# Designing a minibinder against an Actinomycetes phosphotransferase

The target was a phosphotransferase from Actinomycetes.

Target sequence: MVFTDHQLSGVIDWDTASPGPRIWDLAYLAYRLVPLVGPGNPDVEGHSLSESARRLRLLCDAYGHGCEPEAVILVAVDRLRDLARFTAERATGEHDPLRSHVNIYLQDANWIATHAETLAP

Starting binder sequence: PPYYYIQYPSLAEIPLRVVDSKEDLKAIIKIMEGFSELIAHFYENEDTMTKEEIEQFFEEMDELDRKFIELFREIRKRAQ

Computed backbone of the complex, before any changes:
């Protein structure tokens, strides 16, 4: 996994850092680590909605601060839509592979929004 | 200080994987908070930081990044 010269040693590109609320970061972790992904995403196999709901609560419990899954879900939808916009702005040319990432983020955002009540009962 | 999050324009930056241990989730969260603290300190002080202090910031960022990678490698091994 390689993104920049610095990223040859890691997965984090700090020069894209932006100020924002802590839950913004937590929602992205929920997306990646629960994960909060729909059937069009390649890692969806083997994940029921009830298991995703359980793991989302586990993440919130690990985070603490009175964090509730419902809040994380709402923020995750917004975070993925923002990430899609950010990614689209950086894509160059019709065949840039970043364009497929934009579609995946939007599909997953819509899936999360559709299943919010089941993911955060 | 403000909290800093990192934009992730690629699906590969944080692995899309089940992390099913509260302890591992806490460790990941602590690392993300560590990045935020270092970045906030840098932006608040960069006008007055010496060359040595800037070099130390990058060394601390590299150290935390290595811990992040190693943590995901360990999680992945236990899942296999």
């Amino acid at each position: 996994m390689v993104f920049t010269d610095h990223q040859l040693s890691g997965v984090i590109d700090w020069d894209t850092a932006s100020p924002g609320p802590r839950i913004w970061d937590l929602a992205y972790l929920a997306y990646r680590l629960v994960p909060l992904v729909g059937p069009g995403n390649p890692d969806v196999e083997g994940h029921s909605l009830s298991e995703s709901a359980r793991r989302l609560r586990l993440l919130c419990d690990a985070y603490g601060h009175g964090c509730e899954p419902e809040a994380v879900i709402l923020v995750a939808v917004d975070r993925l839509r923002d990430l899609a916009r950010f990614t689209a702005e950086r894509a160059t040319g019709e065949h840039d592979p970043l364009r497929s990432h934009v579609n995946i983020y939007l599909q997953d955002a819509n899936w999360i929004a559709t299943h919010a009540e089941t993911l955060a009962p | 200080p403000p909290y800093y999050y990192i934009q992730y324009p690629s699906l590969a930056e944080i692995p899309l994987r089940v992390v099913d241990s509260k302890e591992d989730l806490k460790a990941i969260i602590k690392i993300m908070e560590g990045f935020s603290e270092l970045i906030a300190h840098f932006y608040e002080n960069e006008d007055t930081m010496t060359k040595e202090e800037i070099e130390q910031f990058f060394e601390e960022m590299d150290e935390l990044d290595r811990k992040f990678i190693e943590l995901f490698r360990e999680i992945r091994k236990r899942a296999q």

All structures and effects on binding described here were computational predictions, not measurements.

## Step 1. Leu16Asn/Leu25Phe

Leu16Asn/Leu25Phe was predicted to be beneficial and was carried forward. Binder Leu16, in a loop, had lain against target Arg32 and Asp43, whereas asparagine only grazed target Glu45. In the first helix, Phe25 met the same target residues as leucine had: Leu33, Leu58 and Leu59. The larger ring may have filled this hydrophobic patch better, but the gain could not be assigned to either substitution.

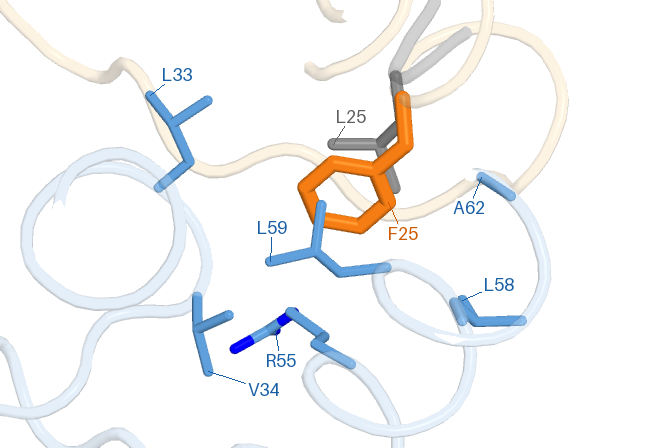
Leu25Phe, with the old side chain in gray, the new one in orange, and target residues including Leu33, Leu58 and Leu59 in blue. Throughout, dashed lines are the polar contacts of just the one model drawn; a bond that most other predictions lack is treated as absent in the text.

## Step 2. Lys22Phe/Asp62Asn

Lys22Phe/Asp62Asn was predicted to be neutral and was not kept. Like the lysine, Phe22 rested on target Asp61 and Ala62, so the ring found no new partner. In the second helix, Asn62 gave up the aspartate's contact with target Leu8.

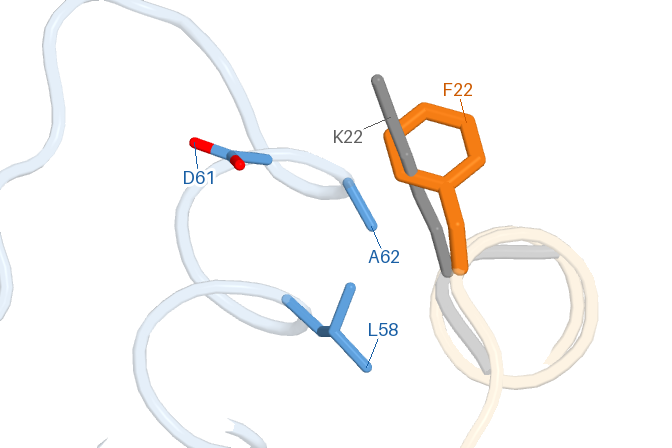
Lys22Phe beside target Leu58, Asp61 and Ala62.

## Step 3. Phe35Ile

Phe35Ile ranked level with the best design so far, which stayed in place. The phenylalanine, in the first helix, had made no consistent target contact. Isoleucine reached target Ile12, but this hydrophobic pairing brought no evident advantage.

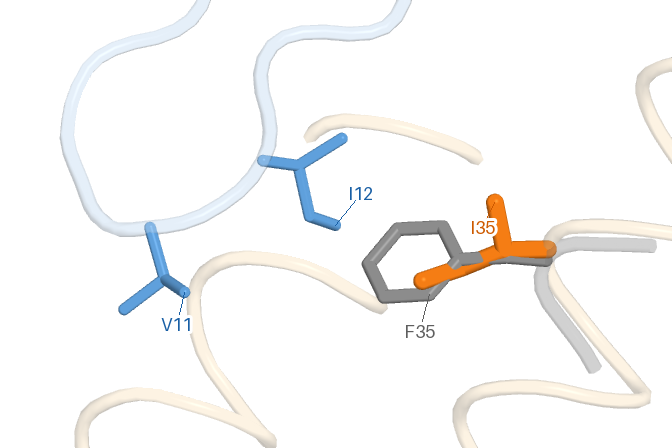
Phe35Ile near target Val11 and Ile12.

## Step 4. Gln7Tyr/Phe25Val

Gln7Tyr/Phe25Val was predicted to destabilize the complex severely and was rejected. Loop residue Gln7 had touched target Thr16; tyrosine instead lay against target Arg79, Leu83 and Phe86 and hydrogen-bonded to Asp82. Val25 kept target Leu59 and gained Ala62, but lost Leu33 and Leu58. The small valine plausibly left the leucine patch underfilled, although the tyrosine may also have been costly.

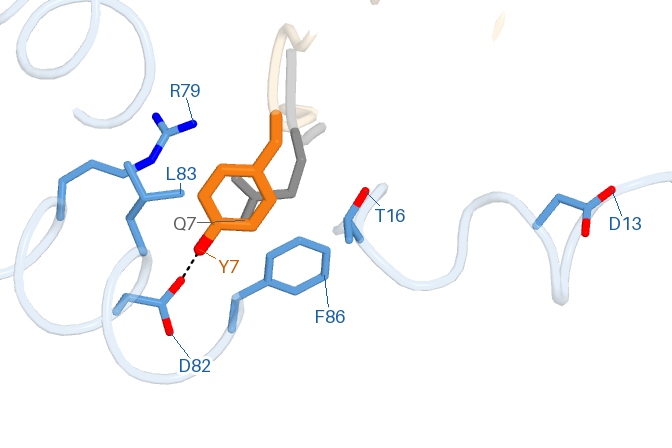
Gln7Tyr with target Thr16, Arg79, Asp82, Leu83 and Phe86.

## Step 5. Ser21Ala/Phe57Met

Ser21Ala/Phe57Met ranked far lower and was discarded. The binder adopted a different pose, and Met57, in the second helix, lacked the phenylalanine's contact with target Trp14. Both serine and alanine at position 21 only brushed target Leu58. Serine just before a helix can cap it, a role alanine cannot fill, but the contacts did not establish the cause.

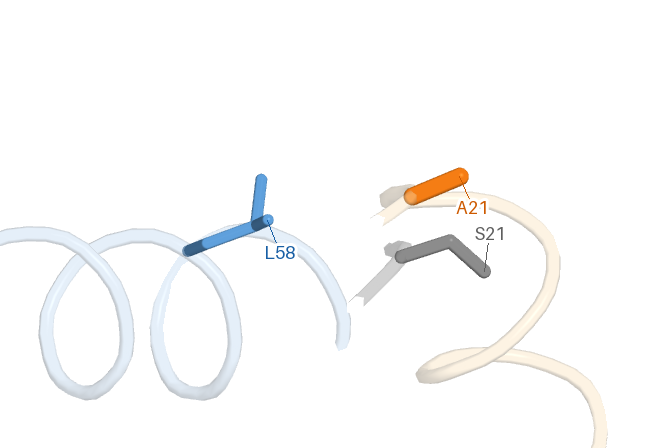
Ser21Ala next to target Leu58.

## Step 6. Ile14Glu/Lys22Asn

Ile14Glu/Lys22Asn was predicted to be deleterious and was dropped. Neither residue at loop position 14 held a stable target contact. Asn22 retained target Ala62 but no longer reached Asp61. Losing a long, positive side chain beside that aspartate might have mattered, yet uncharged phenylalanine had been tolerated in step 2, so the cause remained unclear.

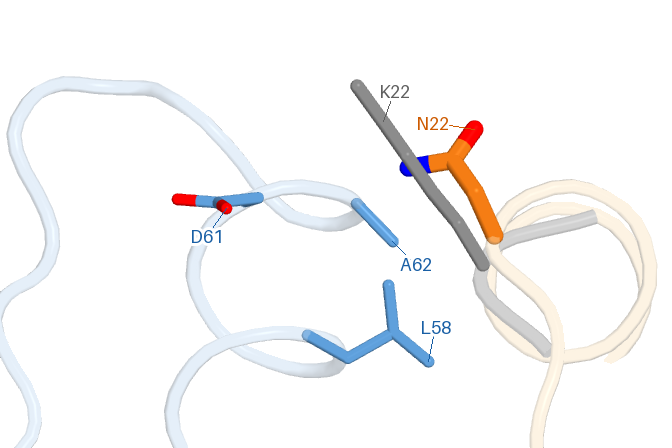
Lys22Asn beside target Leu58, Asp61 and Ala62.

## Step 7. Phe57Asp

Phe57Asp left the ranking essentially unchanged and was not adopted. Aspartate scarcely reached target Trp14, on which the phenylalanine had rested. This aromatic contact therefore seemed dispensable, and its loss alone was unlikely to explain step 5.

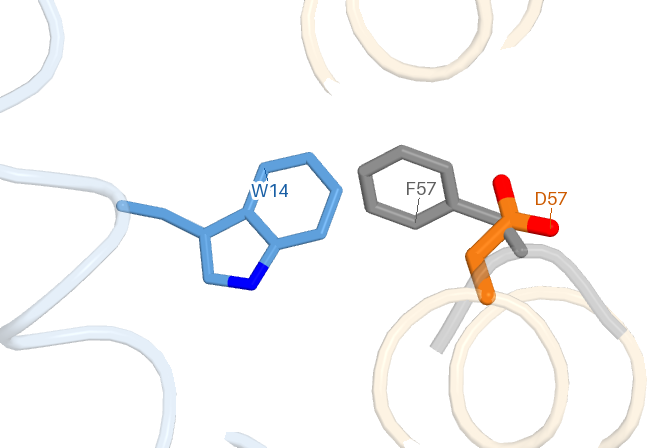
Phe57Asp near target Trp14.

## Step 8. Ser10Asp/Tyr43Asp

Ser10Asp/Tyr43Asp ranked lower than the best design so far and was set aside. Loop residue Ser10 and helix residue Tyr43 had only skimmed target Gly10 and Ala17, respectively, and neither aspartate found a lasting partner. The binder shifted, and its Tyr3 lost hydrogen bonds to target Gly20 and Asp25 and contact with Arg22. The cost may thus have arisen away from the substituted sites.

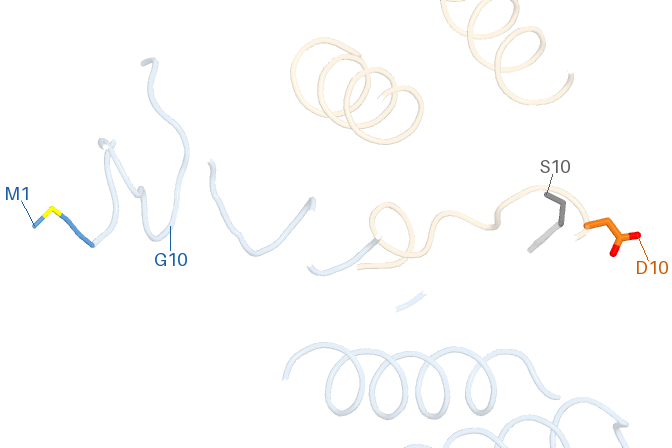
Ser10Asp near target Met1 and Gly10.

## Step 9. Phe25Tyr/Met61Gly

For Phe25Tyr/Met61Gly the predicted effect was neutral, and the pair was not retained. Tyr25 stayed on target Leu58 and Leu59 but lost Leu33. Gly61, in the second helix, gave up methionine's contact with target Leu8. The leucine patch apparently accepted another aromatic ring, even one bearing a hydroxyl.

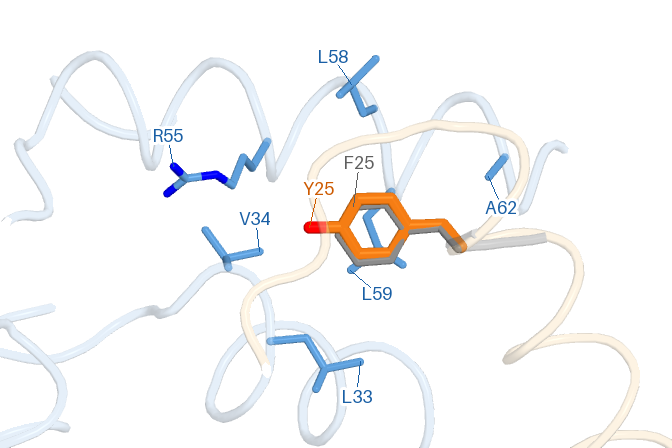
Phe25Tyr among target Leu33, Leu58 and Leu59.

## Step 10. Ile6Lys/Ile28Tyr

Ile6Lys/Ile28Tyr was predicted to destabilize the complex and was rejected. Ile6, in the binder's strand, had packed against target Ala17, while lysine merely grazed target Phe86. In the first helix, Tyr28 kept target Leu33 but lost Leu29. The pose shifted and binder Tyr3 again lost its hydrogen bonds. Either a charge in the strand or extra bulk in the helix could have unseated the binder.

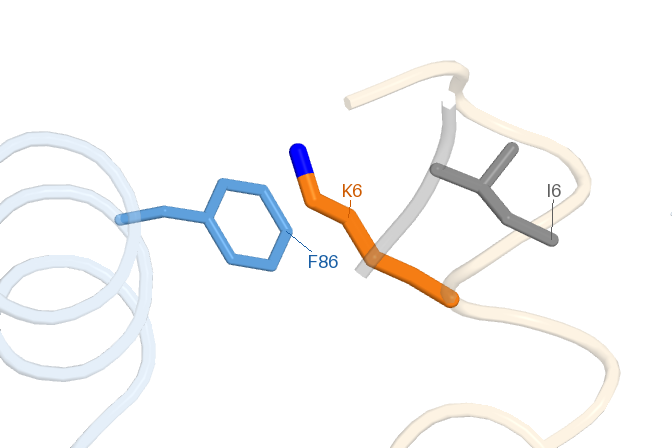
Ile6Lys and target Phe86, with the old binder superimposed on the new pose.

## Step 11. Tyr8Glu/Phe25Tyr

Tyr8Glu/Phe25Tyr ranked about the same as the best design so far and did not replace it. Loop residue Tyr8 had leaned on target Tyr28. Glutamate instead touched target Leu83, formed a salt bridge with Arg90 and hydrogen-bonded to Tyr105. Tyr25 again lost target Leu33. The new polar contacts may simply have offset the lost packing.

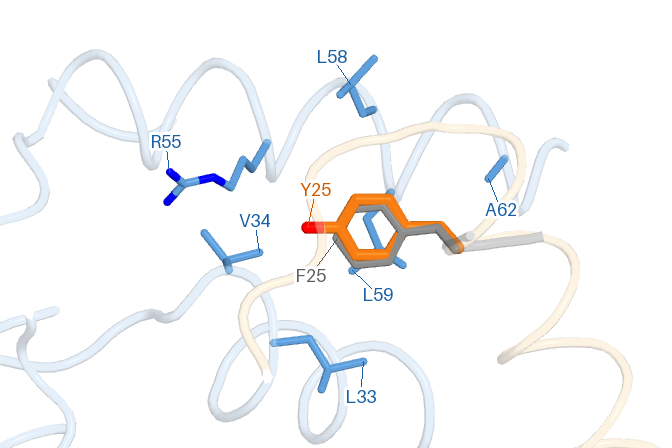
Phe25Tyr with target Leu33, Leu58 and Leu59.

## Step 12. Phe57Ser

Phe57Ser was predicted to be neutral and was not kept. Serine made no persistent contact with target Trp14. Together with step 7, this suggested that position 57 needed neither a ring nor a hydrophobic side chain.

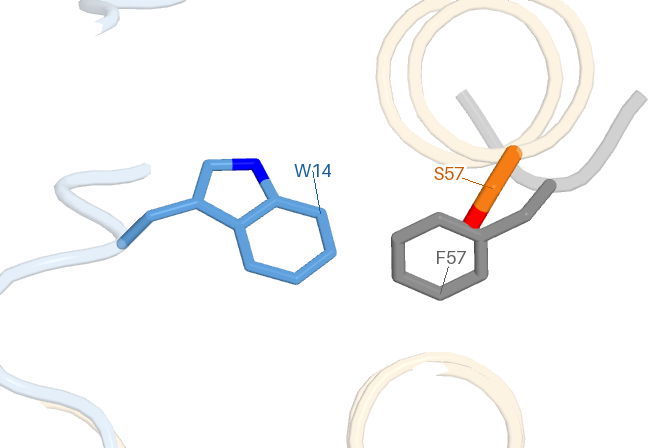
Phe57Ser near target Trp14.

## Step 13. Tyr4Arg/Phe25Leu

Tyr4Arg/Phe25Leu ranked lower and was discarded. Strand residue Tyr4 had covered target Ser18 and Pro19; arginine made only a backbone hydrogen bond to Ser18. Leu25 kept target Leu58 and Leu59 but not Leu33. The binder moved, breaking the hydrogen bonds of its Tyr3. Aromatic rings stack well on proline, so losing Tyr4 may have loosened the strand, although Phe25Leu also undid part of step 1.

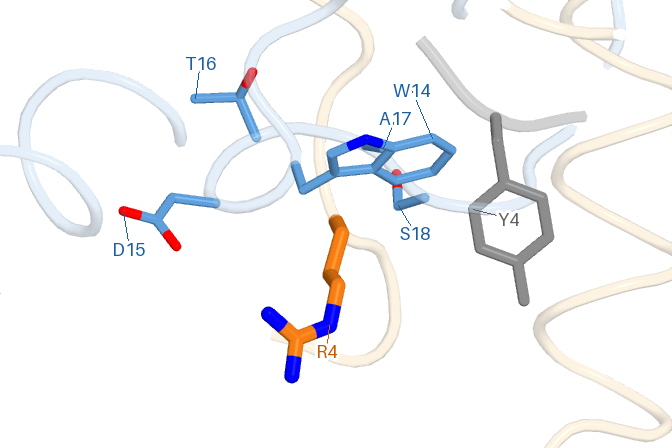
Tyr4Arg along target Trp14 to Ser18, with the old binder superimposed on the new pose.

## Step 14. Tyr8Pro/Ile29Val

Tyr8Pro/Ile29Val was predicted to be deleterious and was dropped. Pro8 lost the contact with target Tyr28. In the first helix, Ile29 had bridged target Leu26, Ala62 and Tyr63, of which the shorter valine reached only Tyr63. The pose shifted, and binder Tyr3 left target Asp25. A stiffened loop, poorer helix packing or both could have been responsible.

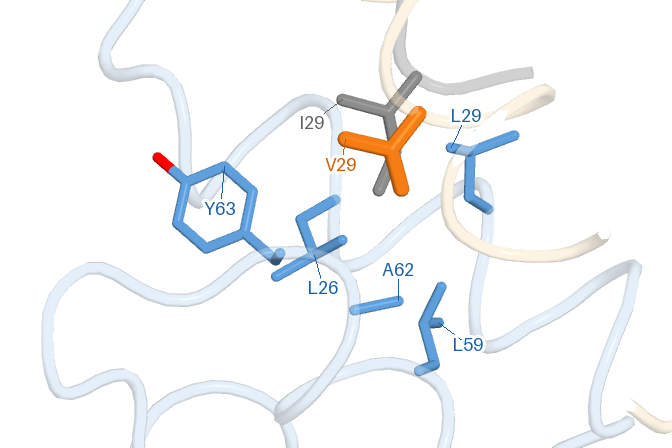
Ile29Val among target Leu26, Ala62 and Tyr63.

## Step 15. Met32Arg

Met32Arg was predicted to stabilize the complex and became the best design so far. The methionine, in the first helix, had lain against target Asp25 and Leu29. Arginine kept the Leu29 contact and formed a salt bridge with Asp25. Its hydrocarbon stem and charged tip probably suited this boundary between nonpolar and acidic surface. Binder Tyr5 and the Ile6 backbone also gained hydrogen bonds to target Trp24 and Arg79, respectively.

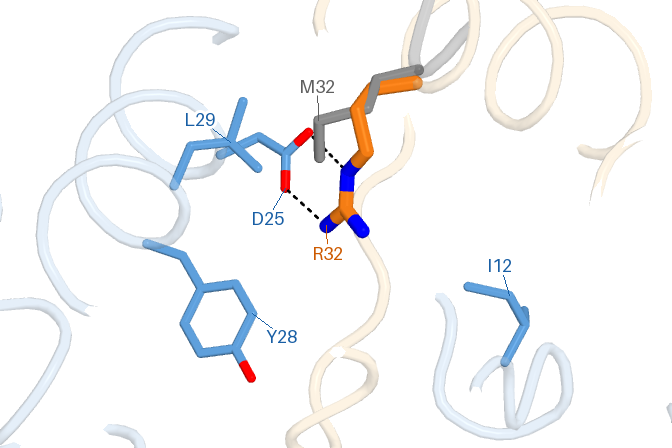
Met32Arg with target Asp25, Tyr28 and Leu29.

## Step 16. Glu33Phe

Glu33Phe ranked lower than the Met32Arg design and was rejected. The glutamate, in the first helix, had formed a salt bridge with target Arg22. Phenylalanine packed against Arg22 and target Tyr63, but this added packing apparently could not replace the charge pair.

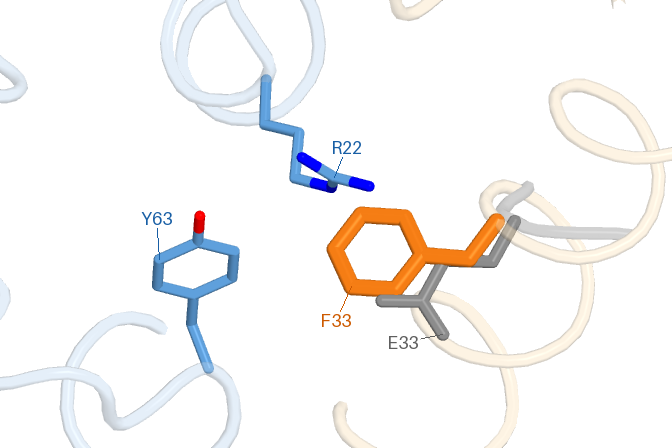
Glu33Phe beside target Arg22 and Tyr63.

## Step 17. Tyr8Arg

Tyr8Arg was predicted to be deleterious and was not adopted. In the best design so far, Tyr8 lay against target Thr16, Phe86 and Leu98, with a backbone hydrogen bond to Thr16. Arginine touched target Trp14 instead, the binder shifted, and its Tyr3 lost its hydrogen bonds. Because glutamate had been tolerated in step 11, the positive charge, perhaps repelled by target Arg90, was a likelier cause than loss of the ring alone.

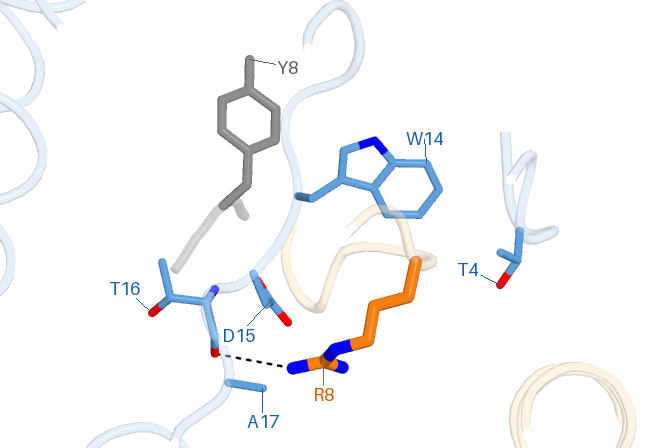
Tyr8Arg near target Trp14 and Thr16, with the old binder superimposed on the new pose.

## Step 18. Glu46Arg

Glu46Arg made no appreciable difference to the ranking and was not kept. Neither side chain at this loop position engaged the target consistently, which probably explained why reversing the charge mattered so little.

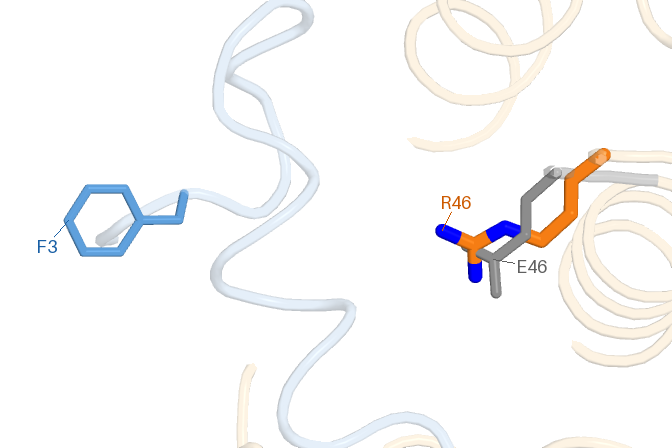
Glu46Arg and target Phe3.

## The resulting design

The best design overall carried Leu16Asn/Leu25Phe/Met32Arg. It ranked higher than the starting binder, and its interface was predicted with confidence.

Final binder sequence: PPYYYIQYPSLAEIPNRVVDSKEDFKAIIKIREGFSELIAHFYENEDTMTKEEIEQFFEEMDELDRKFIELFREIRKRAQ

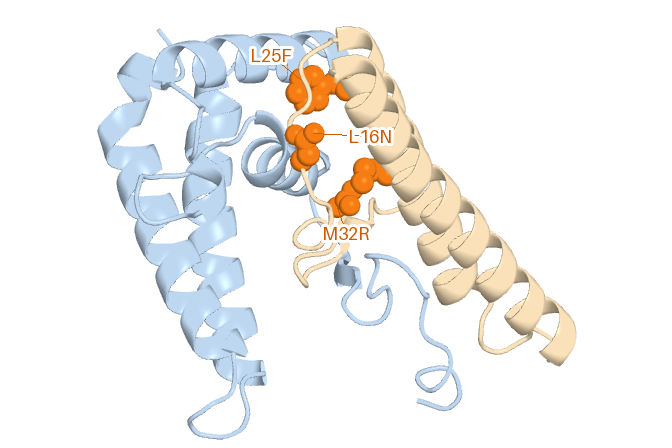
The whole final complex, with the target in pale blue, the binder in pale orange and the side chains that differ from the start as orange spheres.

## What the target wanted from a binder

The predictions favored complementary charges on the binder's first helix: arginine at position 32, facing target Asp25, and glutamate at 33, facing target Arg22. Single substitutions supported both. They also favored hydrophobic packing along that helix, with an aromatic ring at 25 on target Leu33, Leu58 and Leu59, and isoleucines at 28 and 29, although this evidence came from paired substitutions.

Binder Tyr3, Tyr4, Tyr5 and Ile6 appeared to anchor the other part of the interface, along target Ala17 to Gly20. Every variant that lost the hydrogen bond from Tyr3 to target Asp25 ranked lower. Binder positions 35, 46 and 57 tolerated change without predicted gain.

The predictions argued against arginine at binder position 8 and phenylalanine at 33. Less conclusively, they disfavored smaller side chains at 25 and 29, tyrosine at 7 or 28, positive charges at 4 or 6, proline at 8, aspartate at 10 or 43, and alanine at 21.